Engineer: How does a binder cover exposed hydrophobic side chains while also satisfying the carboxylates and loop backbone beside them? That is the problem at this site on a helix-turn-helix transcriptional regulator from Coriobacteriia.

The target sequence is: MATNETDSIFLIDSKEAAFVLGISSRTLANWRCKGRGPAYIRLGKKRSPVMYRLSDVQDWIVEHQVKASGDARR

The starting minibinder, of 77 residues, is: SLSEAYRRFLRELDRVYDSVPPGNRPLKEAIRKVAEFMRNLLEMLKAAGLENDPEAQRRFERISRRLLAQIRALNAQ

Folding the sequences together gives this model.
Amino acid sequence: MATNETDSIFLIDSKEAAFVLGISSRTLANWRCKGRGPAYIRLGKKRSPVMYRLSDVQDWIVEHQVKASGDARR
Amino acid sequence: SLSEAYRRFLRELDRVYDSVPPGNRPLKEAIRKVAEFMRNLLEMLKAAGLENDPEAQRRFERISRRLLAQIRALNAQ
Repeated sequence: MATNETDSIFLIDSKEAAFVLGISSRTLANWRCKGRGPAYIRLGKKRSPVMYRLSDVQDWIVEHQVKASGDARR
Repeated sequence: SLSEAYRRFLRELDRVYDSVPPGNRPLKEAIRKVAEFMRNLLEMLKAAGLENDPEAQRRFERISRRLLAQIRALNAQ
């Protein structure tokens, strides 16, 4: 069995992901509707809970935190 | 403080790490990555000025408890 993405098996819920991202749960839900933000897993039918892989949240932050910080230092 | 919450989290994580069978290297690696994730989160929150914010601490602790529970469940397999 492949084990090369060990942190991809850890999940956090939408409130936890929103906190890690520094936004409200409502904003994160809006991002999902717009196809924005980290990848997520819906656990069932409509309005069912969403979970986020820890690795997907971290990857998104790294890519966008550098951009969002606005650090123009060269 | 968030730093205190992180230290408590690491103490718990270390106990689990020491209990992982030597042959379960994937779980040992996963534990290391969880520690790194929570450290990065701590540093981001400190940069945002939230080191002593009680709500930030509660939310940080909630995440740490969820991750510890998942690690313990994997270790119990």

Analyst: Every structure and outcome here is a prediction, with no measured affinity behind it. The binder's second and third helices face the target's hydrophobic Phe10, Phe19, Val20 and Leu54, and its acidic Asp13 and Glu16.

Engineer: With the starting design as the running best, what does p.Pro26Ser do in the binder's second helix?

Analyst: It is predicted to be tolerated, without gain, so proline stays. Either residue only grazes target Thr6, which suggests little is at stake.

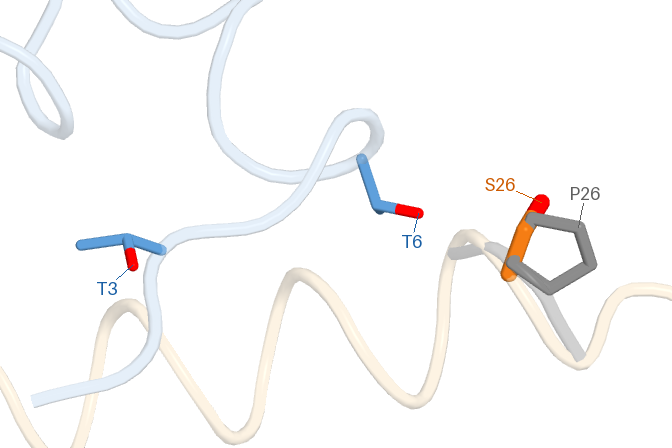
The p.Pro26Ser site near target Thr3 and Thr6, with the old side chain gray, the new one orange and target residues blue. Here and below, any dashes link polar atoms that lie close in one sampled model; the text counts only contacts that most of the models share.

Engineer: And p.Ile63Ala, in the third helix?

Analyst: This mutant is a far poorer predicted binder. The isoleucine rests against target Glu16 and Phe19, and with alanine no reliable bound arrangement emerges. A methyl group is probably too small to cover that surface.

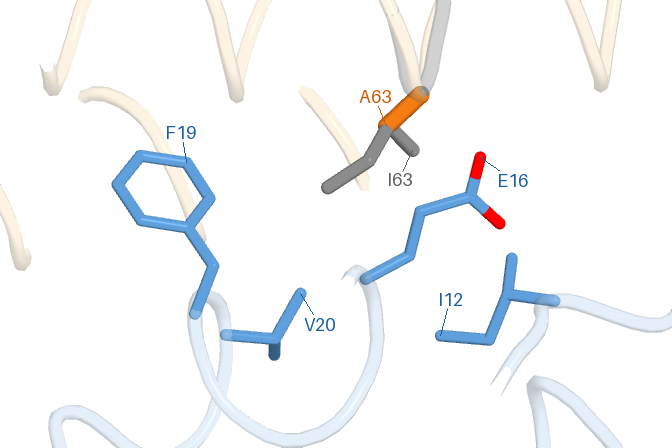
The p.Ile63Ala mutant laid onto the earlier pose, with target Ile12, Glu16, Phe19 and Val20.

Engineer: What about p.Leu74Gln, near that helix's end?

Analyst: Predicted binding is about the same, and the running best stands. Leucine lies against target Ile9 and Phe10, while glutamine keeps only the Ile9 contact. The position appears to accept a polar side chain.

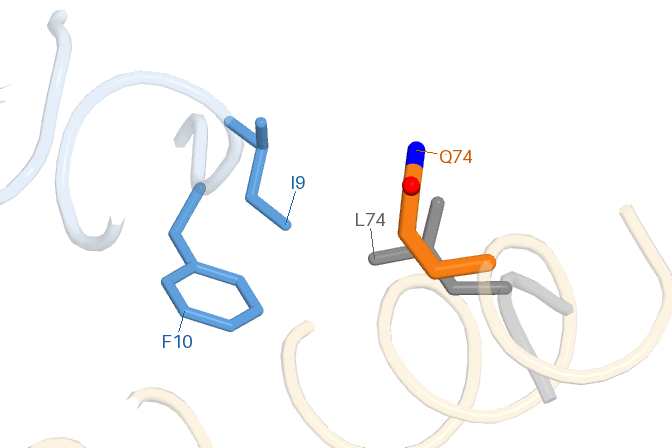
The p.Leu74Gln site beside target Ile9 and Phe10.

Engineer: How does p.Glu4Arg + p.Ala30Gly fare?

Analyst: It is predicted to bind more tightly and becomes the running best. In the second helix, Ala30 touches target Thr6 and Phe10, whereas Gly30 makes a backbone hydrogen bond to Thr6. Binder Leu67 also loses contact with Phe10. Removing the methyl may let the target loop approach the binder's backbone. Position 4, in the first helix, has no lasting target contact either way, but neither replacement can be credited alone.

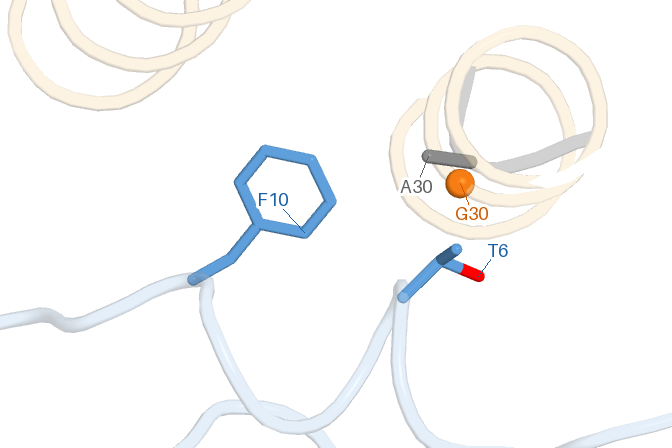
The p.Ala30Gly site with target Thr6 and Phe10.

Engineer: With both carried forward, what does p.Pro26Ser do?

Analyst: The modelled interaction is essentially unchanged, so proline remains. Pro26 now has a backbone hydrogen bond to target Thr6, which serine merely brushes. That bond appears dispensable.

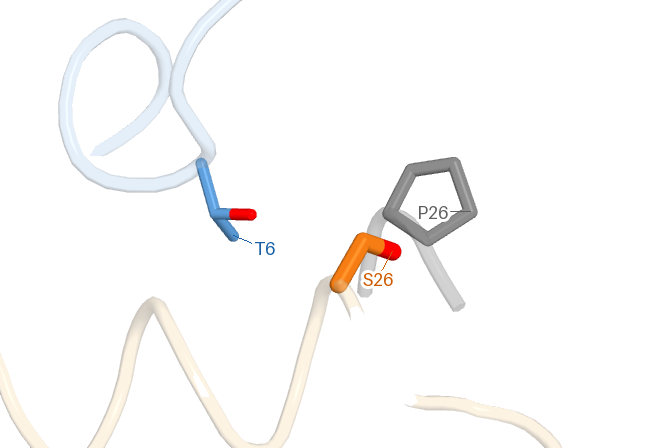
The p.Pro26Ser site next to target Thr6.

Engineer: And p.Leu27Ile + p.Phe37Met, both in the second helix?

Analyst: The modelled interaction gets much weaker, with no dependable placement of the binder. Leu27 hardly reaches target Thr6, but Phe37 sits against target Val20 and Leu54. Trading its broad ring for a flexible chain may be the cost, although a beta-branched residue at 27 could also disturb the helix.

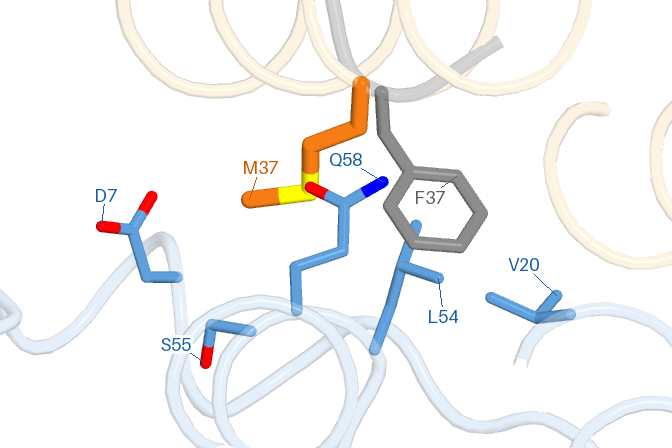
The p.Phe37Met site with target Asp7, Val20, Leu54, Ser55 and Gln58.

Engineer: What happens with p.Gln70Tyr, in the third helix?

Analyst: It is predicted to be severely damaging. Gln70 leans on target Phe10 and hydrogen bonds to the backbone of target Leu11. The mutant has no convincing docked position, plausibly because a bulky phenol cannot put a polar group where the amide sits.

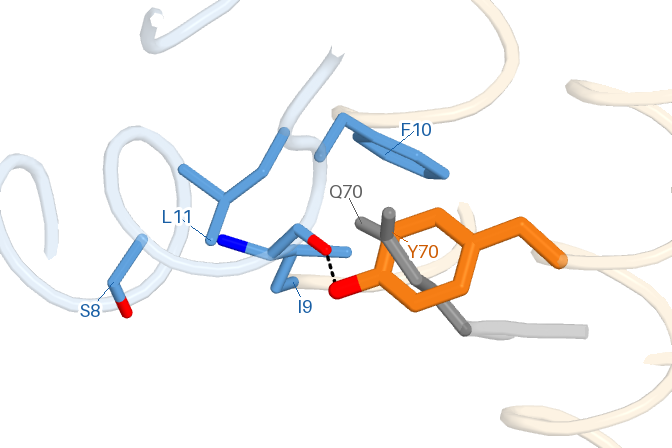
The p.Gln70Tyr site along target Ser8, Ile9, Phe10 and Leu11.

Engineer: And one turn earlier, p.Arg66Tyr?

Analyst: That mutant is predicted to bind far more weakly. Arg66 lies across target Ile12 and forms salt bridges with Asp13 and Glu16. Tyrosine offers those carboxylates no positive charge, which may be why its complex is left uncertain.

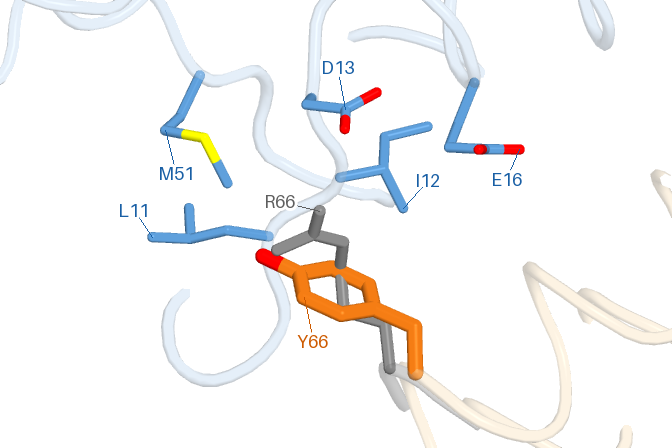
The p.Arg66Tyr site with target Leu11, Ile12, Asp13, Glu16 and Met51.

Engineer: What comes of p.Gly30Leu + p.Arg62His?

Analyst: A much poorer predicted binder, with no trustworthy binding geometry. In the running best, Gly30 bonds through its backbone to target Thr6, and Arg62 pairs with target Asp13 and Glu16. Leucine could crowd the loop, while the shorter, mostly neutral histidine is ill suited to those salt bridges. Either could be responsible.

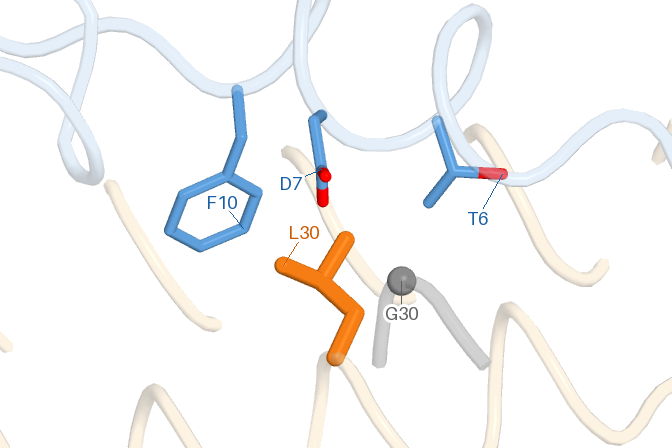
The p.Gly30Leu site near target Thr6, Asp7 and Phe10.

Engineer: How about p.Pro26Ala?

Analyst: Predicted binding holds level, and the replacement is not kept. Like serine, alanine gives up the backbone hydrogen bond and only skims target Thr6, so the proline ring seems unnecessary.

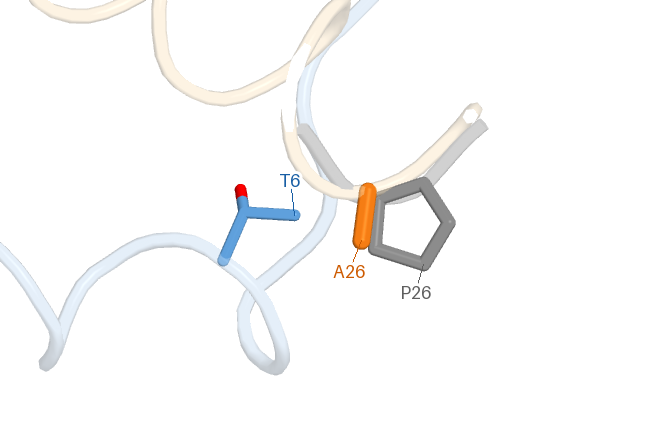
The p.Pro26Ala site beside target Thr6.

Engineer: And p.Lys33Met + p.Arg66Ala?

Analyst: The pair is predicted to be highly damaging. Methionine preserves the lysine's contact with target Asp7, but Ala66 has no stable hold on the target, losing Ile12 and the salt bridges to Asp13 and Glu16. Given the tyrosine mutant, losing arginine is the likelier cause, though it is not isolated here.

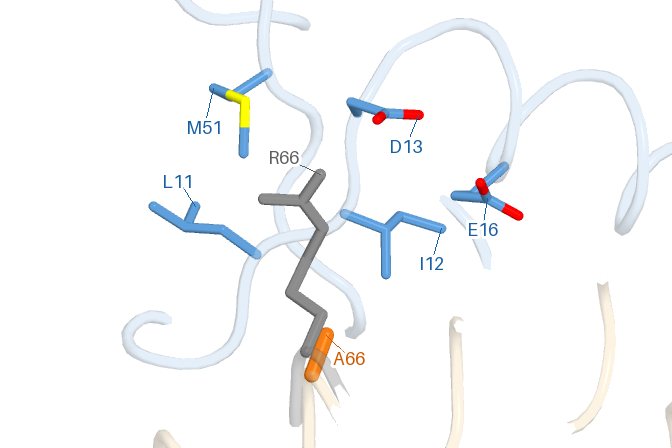
The p.Arg66Ala site with target Leu11, Ile12, Asp13, Glu16 and Met51.

Engineer: What does p.Phe37Tyr + p.Ile71Phe do?

Analyst: The modelled interaction becomes far weaker, and the binder cannot be placed with confidence. Phe37 normally covers target Val20 and Leu54, and Ile71 meets target Phe10. A hydroxyl may be costly to bury at 37, or a ring too large at 71.

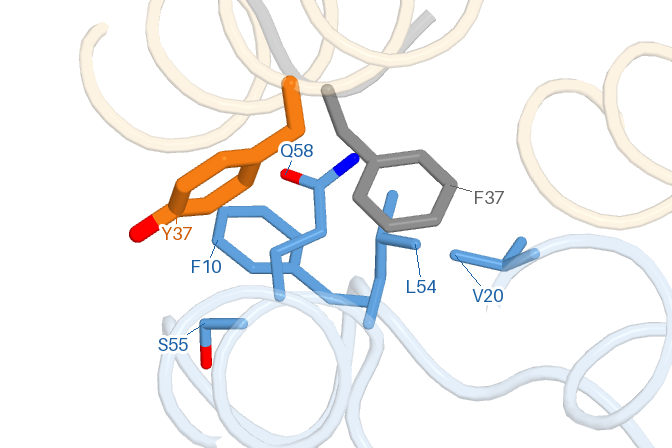
The p.Phe37Tyr site with target Phe10, Val20, Leu54, Ser55 and Gln58.

Engineer: What about p.Leu74Gln on the current running best?

Analyst: It is predicted to be advantageous, and joins Arg4 and Gly30 in the running best. Where leucine simply touches target Ile9 and Phe10, glutamine hydrogen bonds to target Ser8 and the Ile9 backbone while still resting on Phe10. The same replacement is neutral in the starting design, so the earlier pair may position the loop where the amide can reach it.

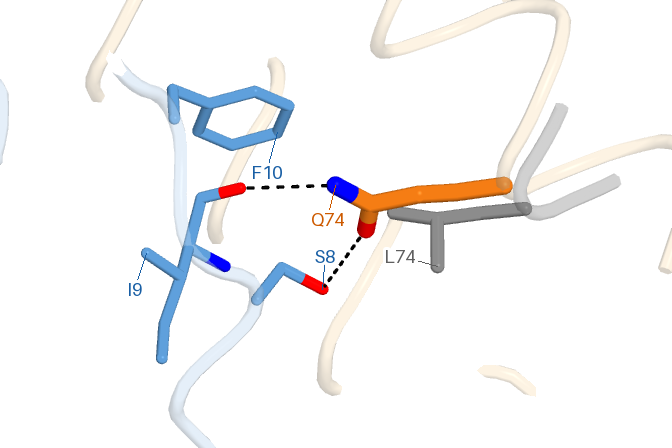
The p.Leu74Gln site with target Ser8, Ile9 and Phe10.

Engineer: From there, p.Leu27Thr + p.Gly30Ile?

Analyst: This mutant is predicted to bind much more weakly. Threonine loses the leucine's faint contact with target Ser8 and Phe10. Ile30 presses on Phe10, which glycine now only grazes, and binder Leu67 regains that ring, but Gln74 loses its bond to the target Ile9 backbone. Added bulk may displace the loop, though the threonine could share the blame.

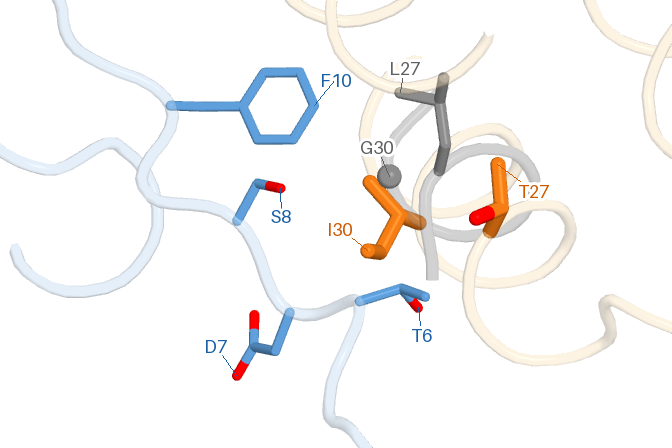
The p.Leu27Thr + p.Gly30Ile sites with target Thr6, Asp7, Ser8 and Phe10.

Engineer: And p.Leu27Tyr alone?

Analyst: It is a far poorer predicted binder. Light contact with target Ser8 and Phe10 gives way to light contact with Thr6. Elsewhere, binder Gln74 loses its hydrogen bond to Ser8, and binder Phe37 parts from target Gln58. Leu27 may therefore help set the interface geometry, and its replacement could matter in both earlier pairs too.

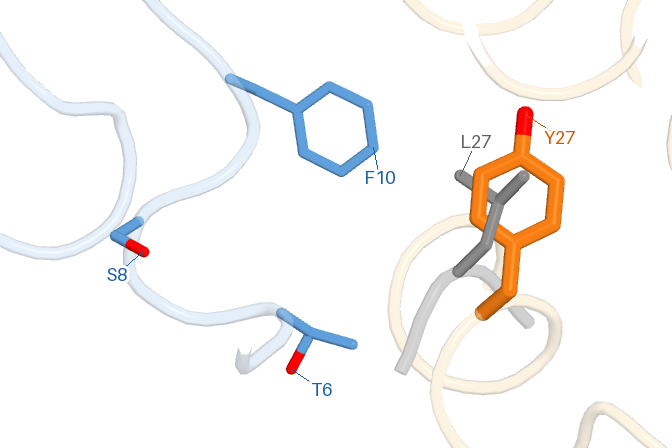
The p.Leu27Tyr site near target Thr6, Ser8 and Phe10.

Engineer: What of p.Ser19Ala, in the binder's first helix?

Analyst: It is predicted to be neutral and is not carried forward. Neither residue engages the target consistently.

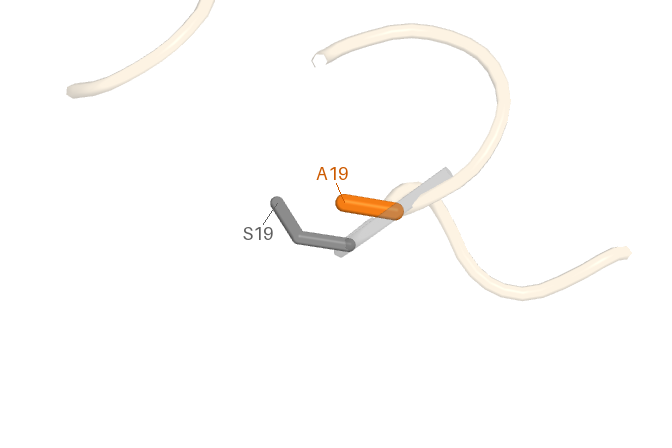
The p.Ser19Ala site, with no target residue close enough to draw.

Engineer: How does p.Ile63Arg fare?

Analyst: The modelled interaction gets much weaker. Isoleucine's fit against target Glu16 and Phe19 gives way to an ill-defined complex, although Glu16 might seem a partner for arginine. Together with the alanine result, this suggests a need for compact hydrophobic bulk.

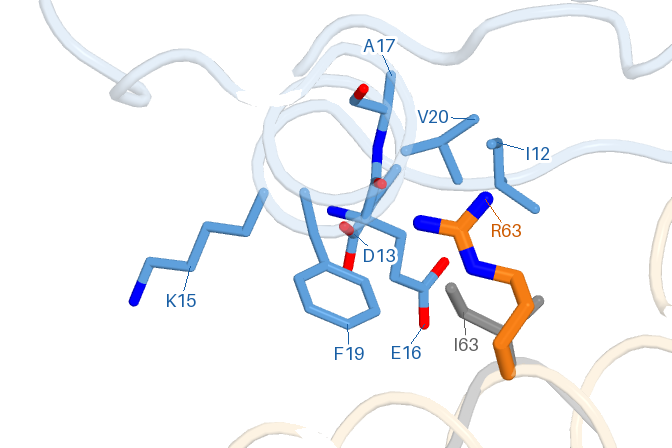
The p.Ile63Arg mutant laid onto the earlier pose, with target Ile12, Asp13, Lys15, Glu16, Ala17, Phe19 and Val20.

Engineer: And p.Asn40Asp + p.Ile71Val?

Analyst: Together they are predicted to be tolerated, leaving the running best unchanged. Either residue at 40 scarcely reaches target Gln58, and valine keeps the isoleucine's contact with target Phe10. A slightly smaller branched side chain apparently suffices.

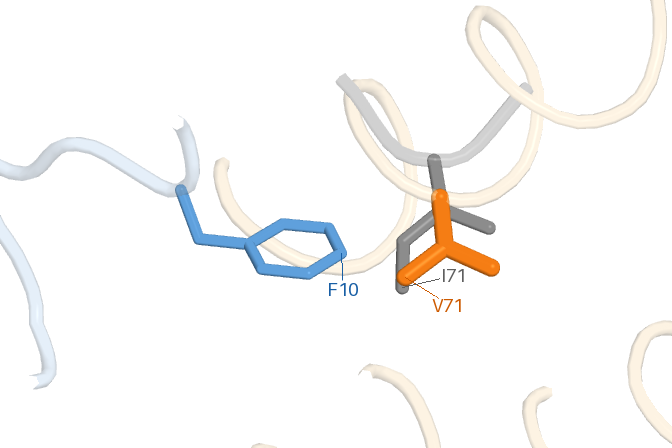
The p.Ile71Val site beside target Phe10.

Engineer: What about p.Gln70Ile + p.Ile71Leu?

Analyst: That combination is predicted to bind far more weakly, with no credible docked arrangement. Both original residues contact target Phe10, and Gln70 also touches target Leu11 and bonds to its backbone. Isoleucine's side chain cannot make that bond, an explanation consistent with tyrosine at 70, but leucine's different shape at 71 may contribute.

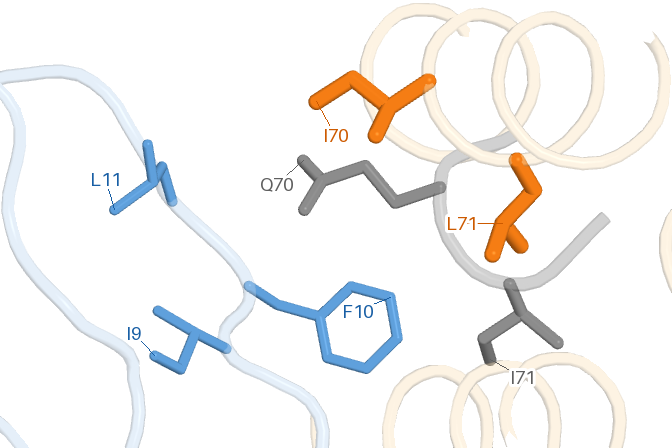
The p.Gln70Ile + p.Ile71Leu sites with target Ile9, Phe10 and Leu11.

Engineer: Which design is best overall?

Analyst: The one carrying p.Glu4Arg + p.Ala30Gly + p.Leu74Gln, a far better predicted binder than the start, with a confidently modelled interface.

Its sequence is: SLSRAYRRFLRELDRVYDSVPPGNRPLKEGIRKVAEFMRNLLEMLKAAGLENDPEAQRRFERISRRLLAQIRAQNAQ

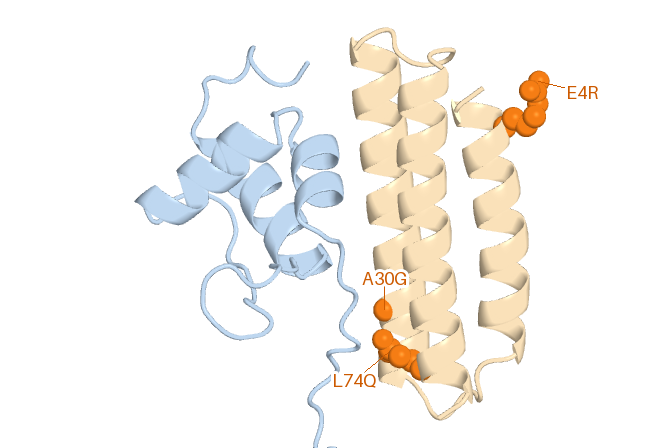
The whole final complex, with the target pale blue, the binder pale orange and side chains that differ from the start as orange spheres.

Engineer: So what does this target want from a binder?

Analyst: The predictions favor hydrophobic cover for its helical surface: binder Ile63 against target Phe19, and binder Phe37 across target Val20 and Leu54. Binder Val34, Leu41, Leu45 and Leu67 add nonpolar contacts, though their replacement is untested. For the acidic patch, they favor Arg66 bridging target Asp13 and Glu16, with binder Arg62 also pairing with Glu16.

Along the target loop, they favor binder glutamines at 70 and 74, which bond to exposed backbone while resting on target Phe10, with isoleucine or valine at 71. Gln74 pays off in the background carrying Arg4 and Gly30, and Leu27 is worth keeping despite its slight contact. Binder positions 19, 26 and 40 accept the modest changes tried.

The predictions argue against shrinking or charging position 63, removing the arginine at 66 or the amide at 70, and placing tyrosine at 27. Bulk at 30, substitutes for Phe37 and a ring at 71 also look unfavorable, though that evidence comes only from paired replacements.